The target is the cupin fold metalloprotein WbuC, a bacterial cupin domain-containing protein.

Target sequence: MKRINHQIAHDTTLKAKQSERSRMNYNFHPTLDDPIQRMLNALEPETYLPPHRHVNPHKVEIFLVLKGKVLVVEFDDNGSVIDHQVLDPLQGGYGCEIAAGVWHTLISLESGTVVYELKKGPFSAISEHNFATWAPKANDEKAKDYQLSLLRLLGVQQKS

Starting minibinder sequence: MLSEYERRLAELKRRYEAVERRLGLPPGRYAHLSGRYPRLYEIFNEIEDADWDVAWERLERRR

Structure prediction before any mutation:
């Protein structure tokens, strides 16, 4: 039995805080060939996940919030927001499913946020077809302003 | 011909496989990506970050 508990979530958060991009995945799948990818994502308020999608291969994704609070945003092909949800398990917002091929990002709304992610396997490395030109790249100096613009557009506050 | 990001990705993969060999794990299987093997776990996160950088660089070249 591999446990999903406070200790593994907390340890993953500590590693995320020490990482350059303020995020850390803890994988439960034993190999890249596993038909079910399953992992923890530790995300901090300063974490930037460029909007992306899973095509070629197409993968559905499921996110369940274990700790903290996260904003999930879906976009059309032009970068306009088409859906969003604040996931806060203390308010009954436990998770979401993102259909294969939908542009999306996650924004951590408080320190110590940990999300459990499932997606179709096997592992495939991200490619240029999975990113969009209407959003900043990872480590872009404009990334924080972009995230703040999404928060303002959607009326969502981020805990400092 | 390789970019700085592509060279970094190749280096990270070599480091990961070298650690697998020292631990007696099958090379290139990426088994035990979790906290049992902290060096593998951390290197694999760097590999994923490097994959994103390479993918983004390729996107920019197609613009």
């Amino acid at each position: 039995m591999k446990r999903i508990n406070h200790q593994i979530a907390h340890d993953t958060t500590l590693k995320a805080k020490q990482s350059e991009r303020s995020r850390m995945n803890y994988n439960f799948h034993p190999t890249l060939d596993d038909p079910i990818q399953r992992m923890l994502n530790a995300l901090e308020p300063e974490t930037y996940l460029p909007p992306h999608r899973h095509v070629n291969p197409h993968k559905v994704e499921i996110f369940l919030v274990l700790k903290g609070k996260v904003l999930v945003v879906e976009f059309d092909d032009n970068g306009s927001v088409i859906d969003h949800q604040v996931l806060d398990p203390l308010q009954g917002g436990y998770g979401c499913e993102i259909a294969a091929g939908v542009w999306h990002t996650l924004i951590s709304l408080e320190s110590g946020t940990v999300v459990y992610e499932l997606k179709k396997g096997p592992f495939s490395a991200i490619s240029e077809h999975n990113f969009a030109t209407w959003a900043p790249k990872a480590n872009d100096e404009k990334a924080k302003d972009y995230q703040l613009s999404l928060l303002r557009l959607l009326g969502v506050q981020q805990k400092s | 011909m390789l970019s700085e990001y592509e060279r970094r990705l190749a280096e990270l993969k070599r480091r990961y496989e070298a650690v697998e060999r020292r631990l007696g794990l099958p090379p290139g299987r990426y088994a035990h990506l979790s906290g049992r093997y902290p060096r593998l776990y951390e290197i694999f996160n760097e590999i994923e970050d490097a994959d994103w950088d390479v993918a983004w660089e390729r996107l920019e070249r197609r613009r």

All structures here come from models, and all effects on binding are predicted from them rather than measured.

If W56K were made, binding to the target would be expected to suffer greatly. In the starting design, W56 on the binder's second helix rests against target F131, P136 and K137, whereas the lysine variant cannot be placed reliably on the target. A thin, charged side chain is presumably a poor substitute for a broad ring here, especially beside another lysine. The starting design remains the incumbent, the best design so far.

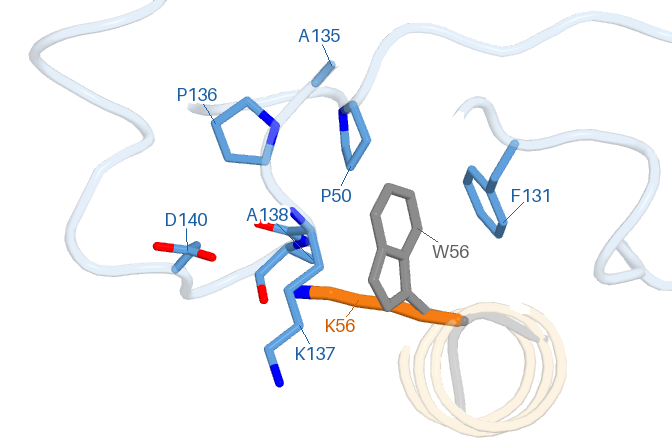
W56K laid onto the earlier design's pose, with the old side chain in gray, the new one in orange and target residues, including F131, P136 and K137, in blue. Only one of the repeated predictions is pictured each time, with dashes for its possible hydrogen bonds; the description keeps to bonds found in a majority of the models.

Engagement of the target by the Y41N variant is predicted to intensify. The tyrosine, on the second helix, lies against target K15, M24 and Y26. Asparagine trades those contacts for a hydrogen bond to the backbone of target N25. In the binder's loop, L33 now reaches target L32, and G35 forms a backbone-to-backbone hydrogen bond with target N27. The smaller side chain may let the two backbones settle together. Y41N is carried forward.

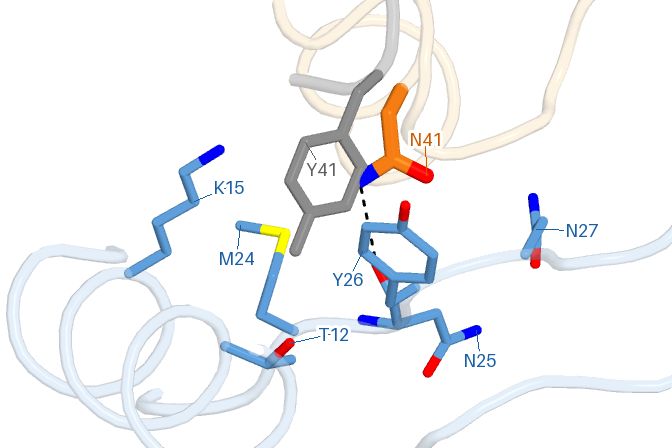
Y41N with target K15, M24, N25, Y26 and N27.

For the binder in complex with the target, A31T+S34Q is predicted to be an affinity-neutral change. Both loop positions originally only graze the target. The threonine now touches target T31, while the glutamine hydrogen-bonds to target K2 and leans on Y26. Binder G35 meanwhile exchanges its bond to target N27 for one to Y26. New contacts evidently need not add up to a net gain, and the incumbent stays.

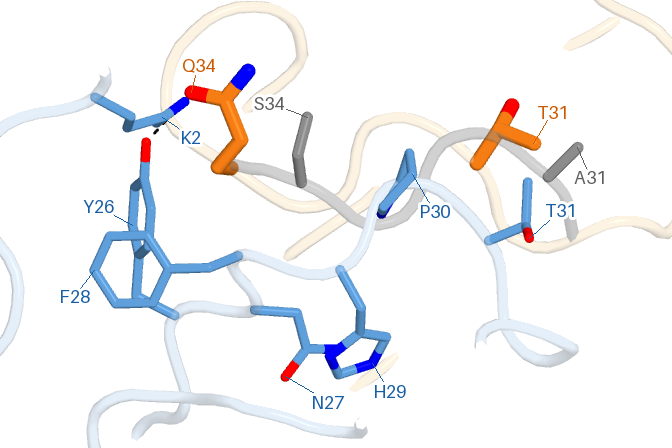
A31T+S34Q with target K2 and the stretch from Y26 to T31.

Variant Y30F has a computed affinity similar to the incumbent's. Tyrosine in this loop position sits against target L32, while phenylalanine, which lacks the hydroxyl, only brushes target P30, T31 and L32. Neither the hydroxyl nor the closer contact appears to contribute much. The substitution is not kept.

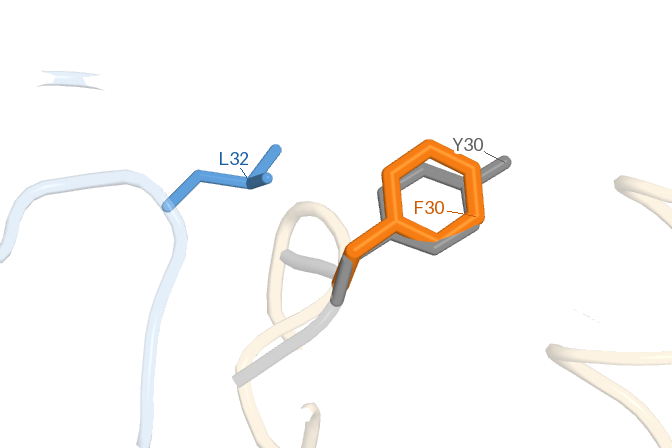
Y30F beside target L32.

The W52I+A55K variant may well bind as tightly as the incumbent, according to the prediction. On the second helix, W52 spans target P50, H52, I126 and F131, of which isoleucine retains only F131. Binder A55 nestles against target I126, S127 and F131; lysine keeps the F131 contact and hydrogen-bonds to the backbone of I126. Elsewhere, hydrogen bonds appear from binder Y5 and N45, while some packing disappears. Gains may be offsetting losses, so neither substitution can be called harmless alone. The incumbent is unchanged.

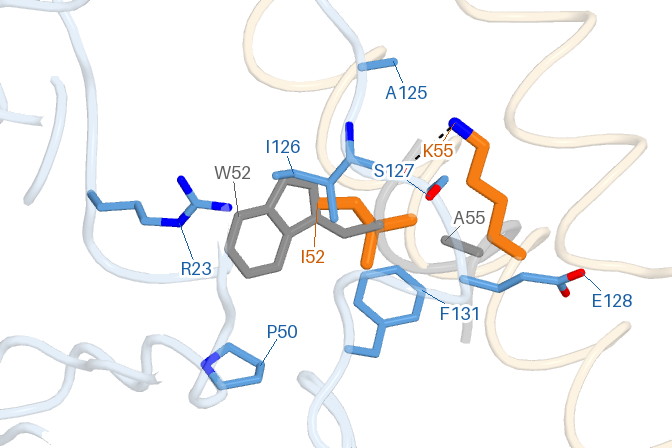
W52I+A55K with target P50, I126, S127 and F131.

For A31S+E42D, the predicted binding outlook is positive. Serine in the loop skims target P30 and T31, just as alanine does. On the second helix, aspartate preserves the glutamate's salt bridge to target K15 and also lies against that lysine. The shorter acid may make a snugger charge pair, although this variant cannot separate its effect from the serine's. Both substitutions join Y41N in the incumbent.

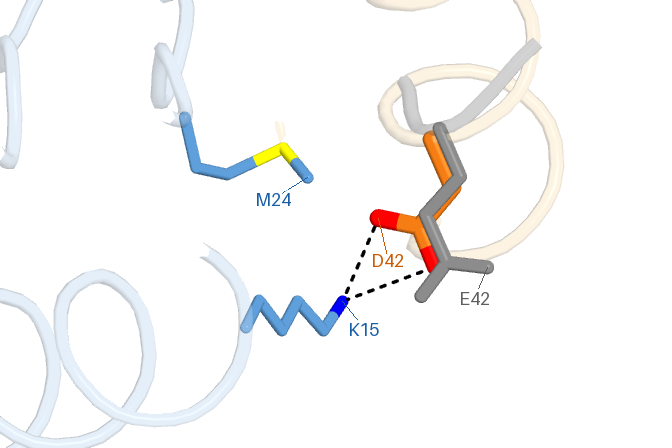
E42D with target K15 and M24.

If L33V were made, predicted binding would be essentially untouched. Leucine in this loop position contacts target T31 and L32, and its backbone hydrogen-bonds to that of target P30. The shorter, branched valine keeps all of this and adds a backbone hydrogen bond to target N27, while binder W52 picks up target L49. These additions bring no clear advantage, so the incumbent keeps its leucine.

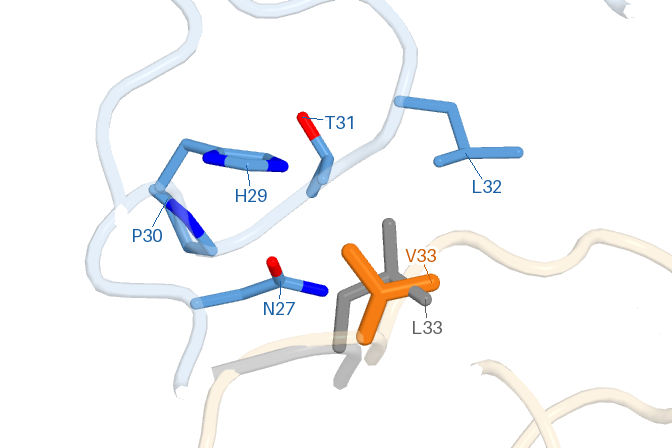
L33V with target N27, H29, P30, T31 and L32.

Engagement of the target by the L33V+D51F variant is computed to strengthen. Valine again bonds through its backbone to target N27, and here also touches H29. On the second helix, D51 hardly meets the target, but phenylalanine lies against target F123 and A125, a nonpolar patch better suited to a ring than to a charge. In the loop, binder S34 and R36 gain hydrogen bonds to target N27 and Y26 respectively, though R36 also approaches the like charge of target K2. Since L33V alone makes little difference, the gain seems to depend on D51F, possibly in cooperation with the valine. Both are carried forward.

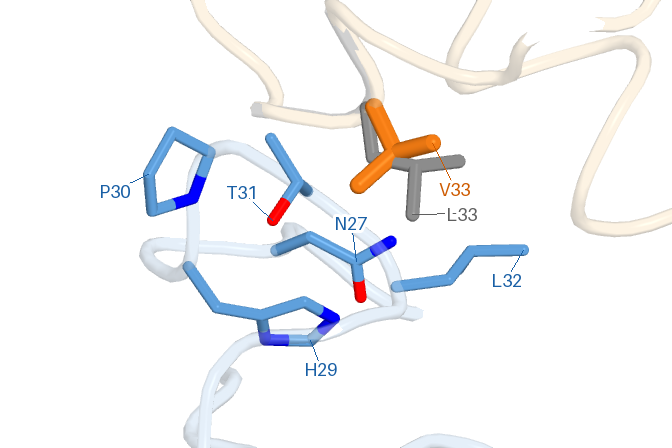
L33V within the L33V+D51F variant, with target N27 and H29 to L32.

For the bound complex, D42P+E48Q is predicted to be an affinity-reducing change. Both positions are on the second helix. Proline gives up the aspartate's salt bridge to target K15 and scarcely reaches M24, while glutamine swaps the glutamate's contact with target F123 for a hydrogen bond to N25. Binder N41 and N45 find new partners but lose their bonds to the target backbone at N27 and N25 respectively. The missing charge pair and proline's backbone constraints are plausible causes, though E48Q may share the blame. The incumbent stands.

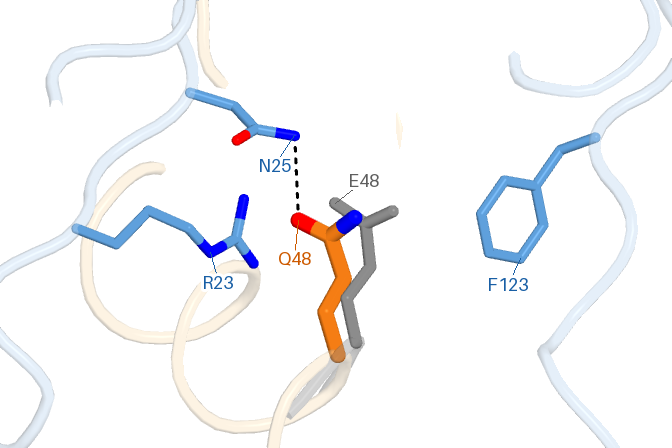
E48Q with target R23, N25 and F123.

Variant D49Y+A55Y has a far lower predicted affinity than the incumbent. On the second helix, D49 touches target R21 and forms a salt bridge with R23, while A55 fits against target I126, S127 and F131. The variant yields no trustworthy bound arrangement, so its contacts cannot be read. One tyrosine removes a complementary charge and the other may crowd a tight space; either could be responsible. Neither is kept.

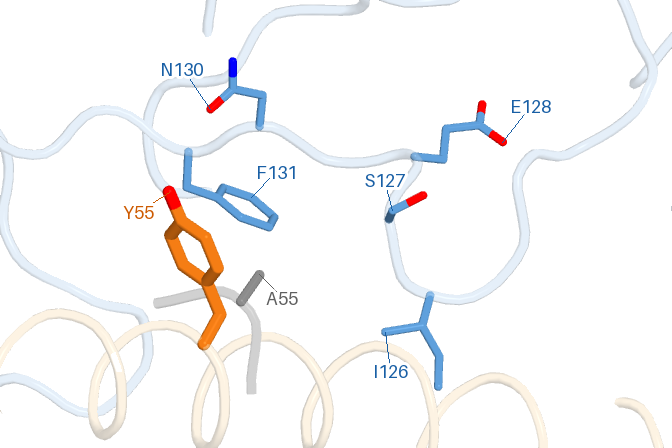
A55Y with target I126, S127, E128 and F131.

The F44R+W56Y variant is expected to bind much less tightly than the incumbent. Both substitutions fall on the second helix. Arginine still reaches target L32 and F123, but brings a charge to a greasy surface that suits phenylalanine. Tyrosine retains the tryptophan's contacts with target F131 and K137 and adds P50, but lets go of A132 and P136. Binder Y30, S34 and R36 also lose contacts, and a new salt bridge from binder R29 to target D33 does not compensate. Together with W56K, this suggests that the tryptophan matters, although its share here is unknown. The incumbent is retained.

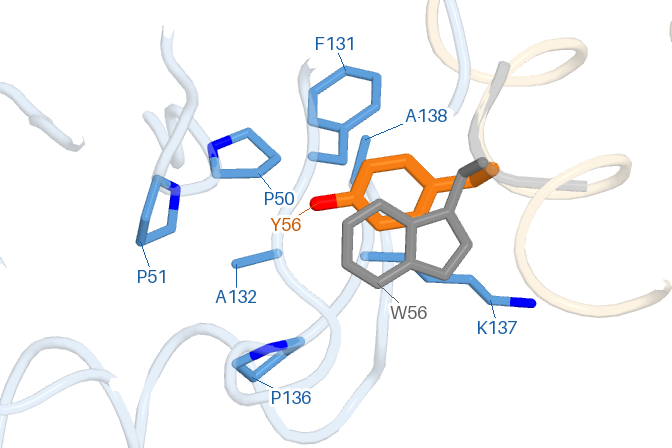
W56Y with target P50, F131, A132, P136 and K137.

For N45Y+D49F, the modelled binding outlook is negative. On the second helix, tyrosine keeps the asparagine's contacts with target M24 and N25, but hydrogen-bonds to target R23 instead of the N25 backbone. Phenylalanine lies along target R21 and R23 without the aspartate's salt bridge. Binder R36 also loses its bond to target Y26. The rings seem not to repay the polar interactions they displace, and the variant is set aside.

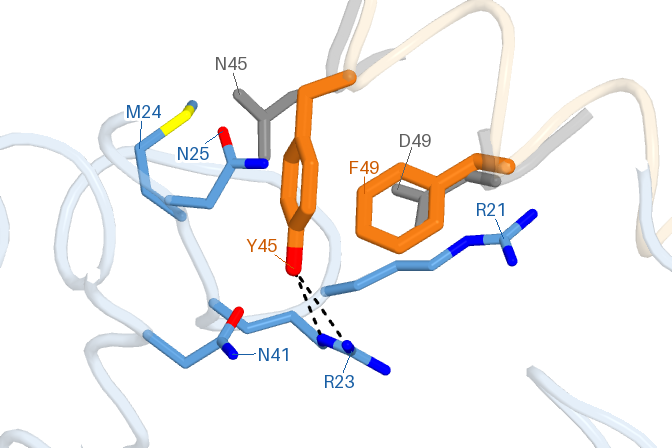
N45Y+D49F with target R21, R23, M24 and N25.

If V33L+A55S were made, binding would probably be compromised, the prediction indicates. Restoring leucine to the loop removes the bond to target N27 and the contact with H29, and binder S34 loses its own bond to N27. On the second helix, serine hydrogen-bonds to the backbone of target I126, but binder L59 parts from target F131. Either a loosened loop or a shifted helix could account for the result. The incumbent keeps V33 and A55.

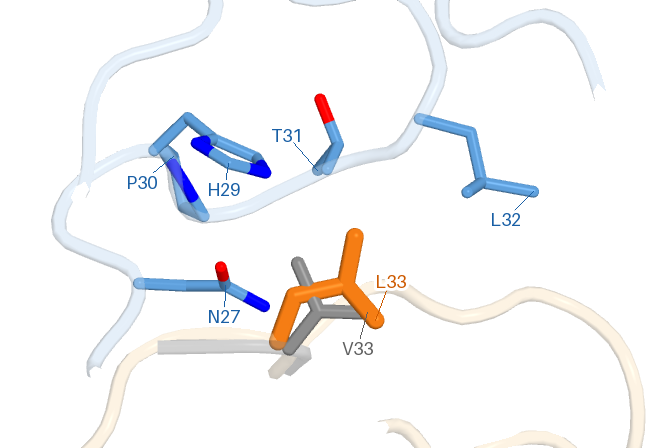
V33L with target N27, H29, P30, T31 and L32.

Engagement of the target by the A10L+D42E variant is predicted to wane. Position 10, on the first helix, makes no lasting contact with either side chain. Glutamate still touches target K15 and pairs with its charge, yet binder V33 loses target H29, and binder R36 and N41 lose hydrogen bonds to target Y26 and N25. The longer acid may nudge its neighbours out of place. That agrees with A31S+E42D, although neither variant isolates position 42. The incumbent stays.

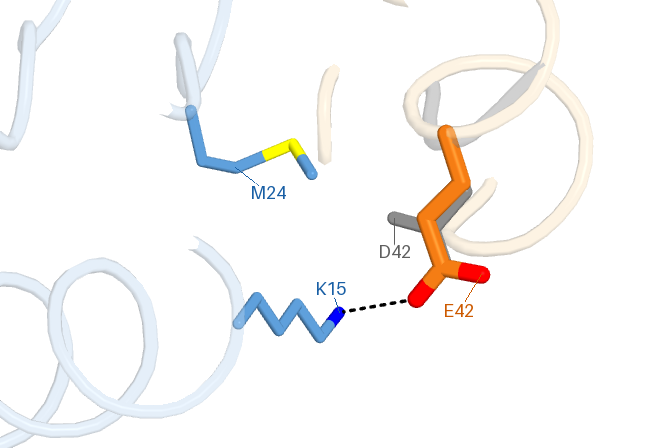
D42E with target K15 and M24.

For the binder on its target, A50V is computed to be an affinity-reducing change. Neither alanine nor valine at this second-helix position consistently touches the target, and the only contact lost is between binder V33 and target H29. Valine is generally less comfortable in a helix than alanine, but the contacts do not really explain this result. Alanine is retained.

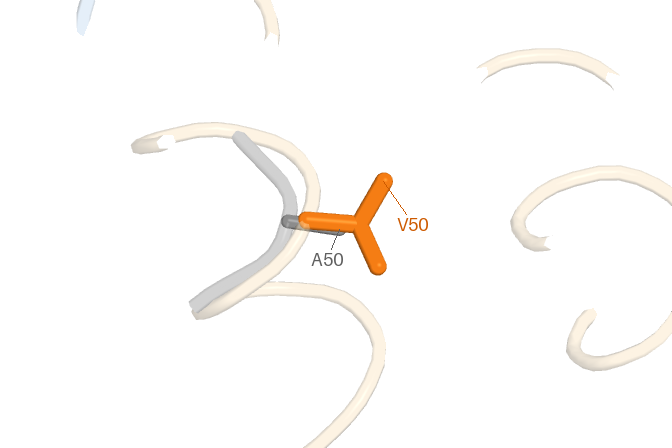
A50V, with no target residue near enough to be drawn.

Variant S34G+D49E has a lower modelled affinity than the incumbent. In the loop, glycine loses the serine's hydrogen bond to the backbone of target N27, and neighbouring V33 releases target N27 and H29. On the second helix, glutamate still touches target R21 but no longer forms the salt bridge with R23, so conserving a charge does not guarantee conserving its interaction. Binder R36 moves away from target K2, but any relief from repulsion is apparently outweighed. Neither substitution is adopted.

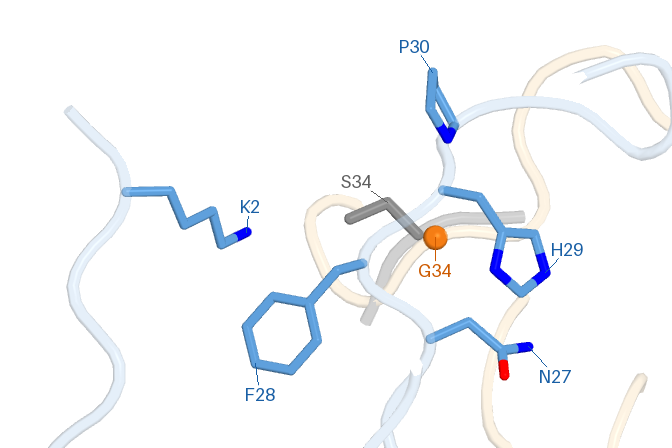
S34G with target K2 and N27 to P30.

The D53E+A55N variant may well bind less tightly than the incumbent, as modelled. Locally, these second-helix substitutions look reasonable: glutamate keeps the salt bridge to target R21 and adds a hydrogen bond to N139, while asparagine bonds to the backbone of target I126. Further along, however, binder W56, R58 and L59 lose contact with target P136, E128 and T133 respectively. The larger side chains may lift the end of the helix away. The incumbent holds.

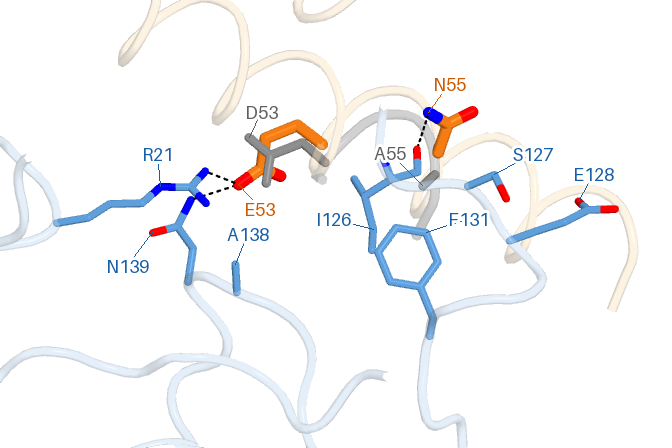
D53E+A55N with target R21, I126, S127, F131 and N139.

For G35F+E48I, the predicted binding outlook is strongly negative. Phenylalanine in the loop preserves the glycine's backbone bond with target N27 and adds contacts with K2, Y26 and F28. Isoleucine on the second helix touches target F123, as glutamate does. Binder V33 loses target H29, and binder R36 loses its bond to target Y26 while moving away from K2. These shifts hardly explain so large a drop; strain from replacing a flexible glycine is one possibility, but E48I may contribute too. The variant is not kept.

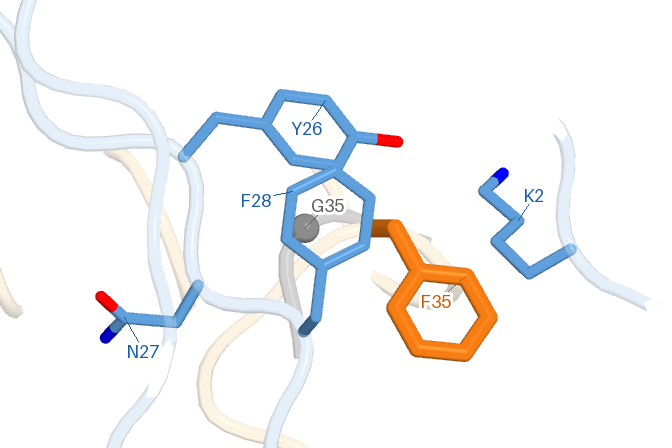
G35F with target K2, Y26, N27 and F28.

The best design overall carries A31S+L33V+Y41N+E42D+D51F. It is predicted to bind far better than the starting design, and its interface is modelled with confidence.

Final sequence: MLSEYERRLAELKRRYEAVERRLGLPPGRYSHVSGRYPRLNDIFNEIEDAFWDVAWERLERRR

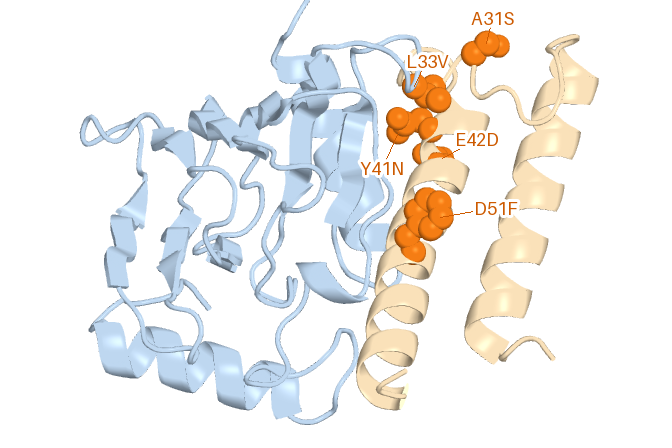
The whole final complex, with the target in pale blue, the binder in pale orange and the side chains that differ from the start as orange spheres.

Against this target, the predictions favor a second helix that offers aromatic side chains to the nonpolar patches: F44 against target L32 and F123, F51 against target F123 and A125, and W56 against target F131, A132, P136 and K137. Binder W52 and A55 also meet target F131, although an isoleucine and lysine pair is tolerated there. The polar part of the interface appears to prefer short side chains, with binder N41 and N45 bonding to the target backbone around N25, and binder D42, D49 and D53 pairing with target K15, R23 and R21 respectively. In the binder's loop, the favored V33, S34 and G35 all hydrogen-bond to target N27.

The predictions argue most directly against lysine at binder position 56, tyrosine at 41 and valine at 50. With less certainty, because the substitutions come in pairs, they also discourage replacing binder D42 or D49, adding bulk at 35 or 45, placing a charge at 44, and putting tyrosine, serine or asparagine at 55. Overall, they favor covering the target's nonpolar patches while leaving its backbone hydrogen bonds and salt bridges with the binder undisturbed.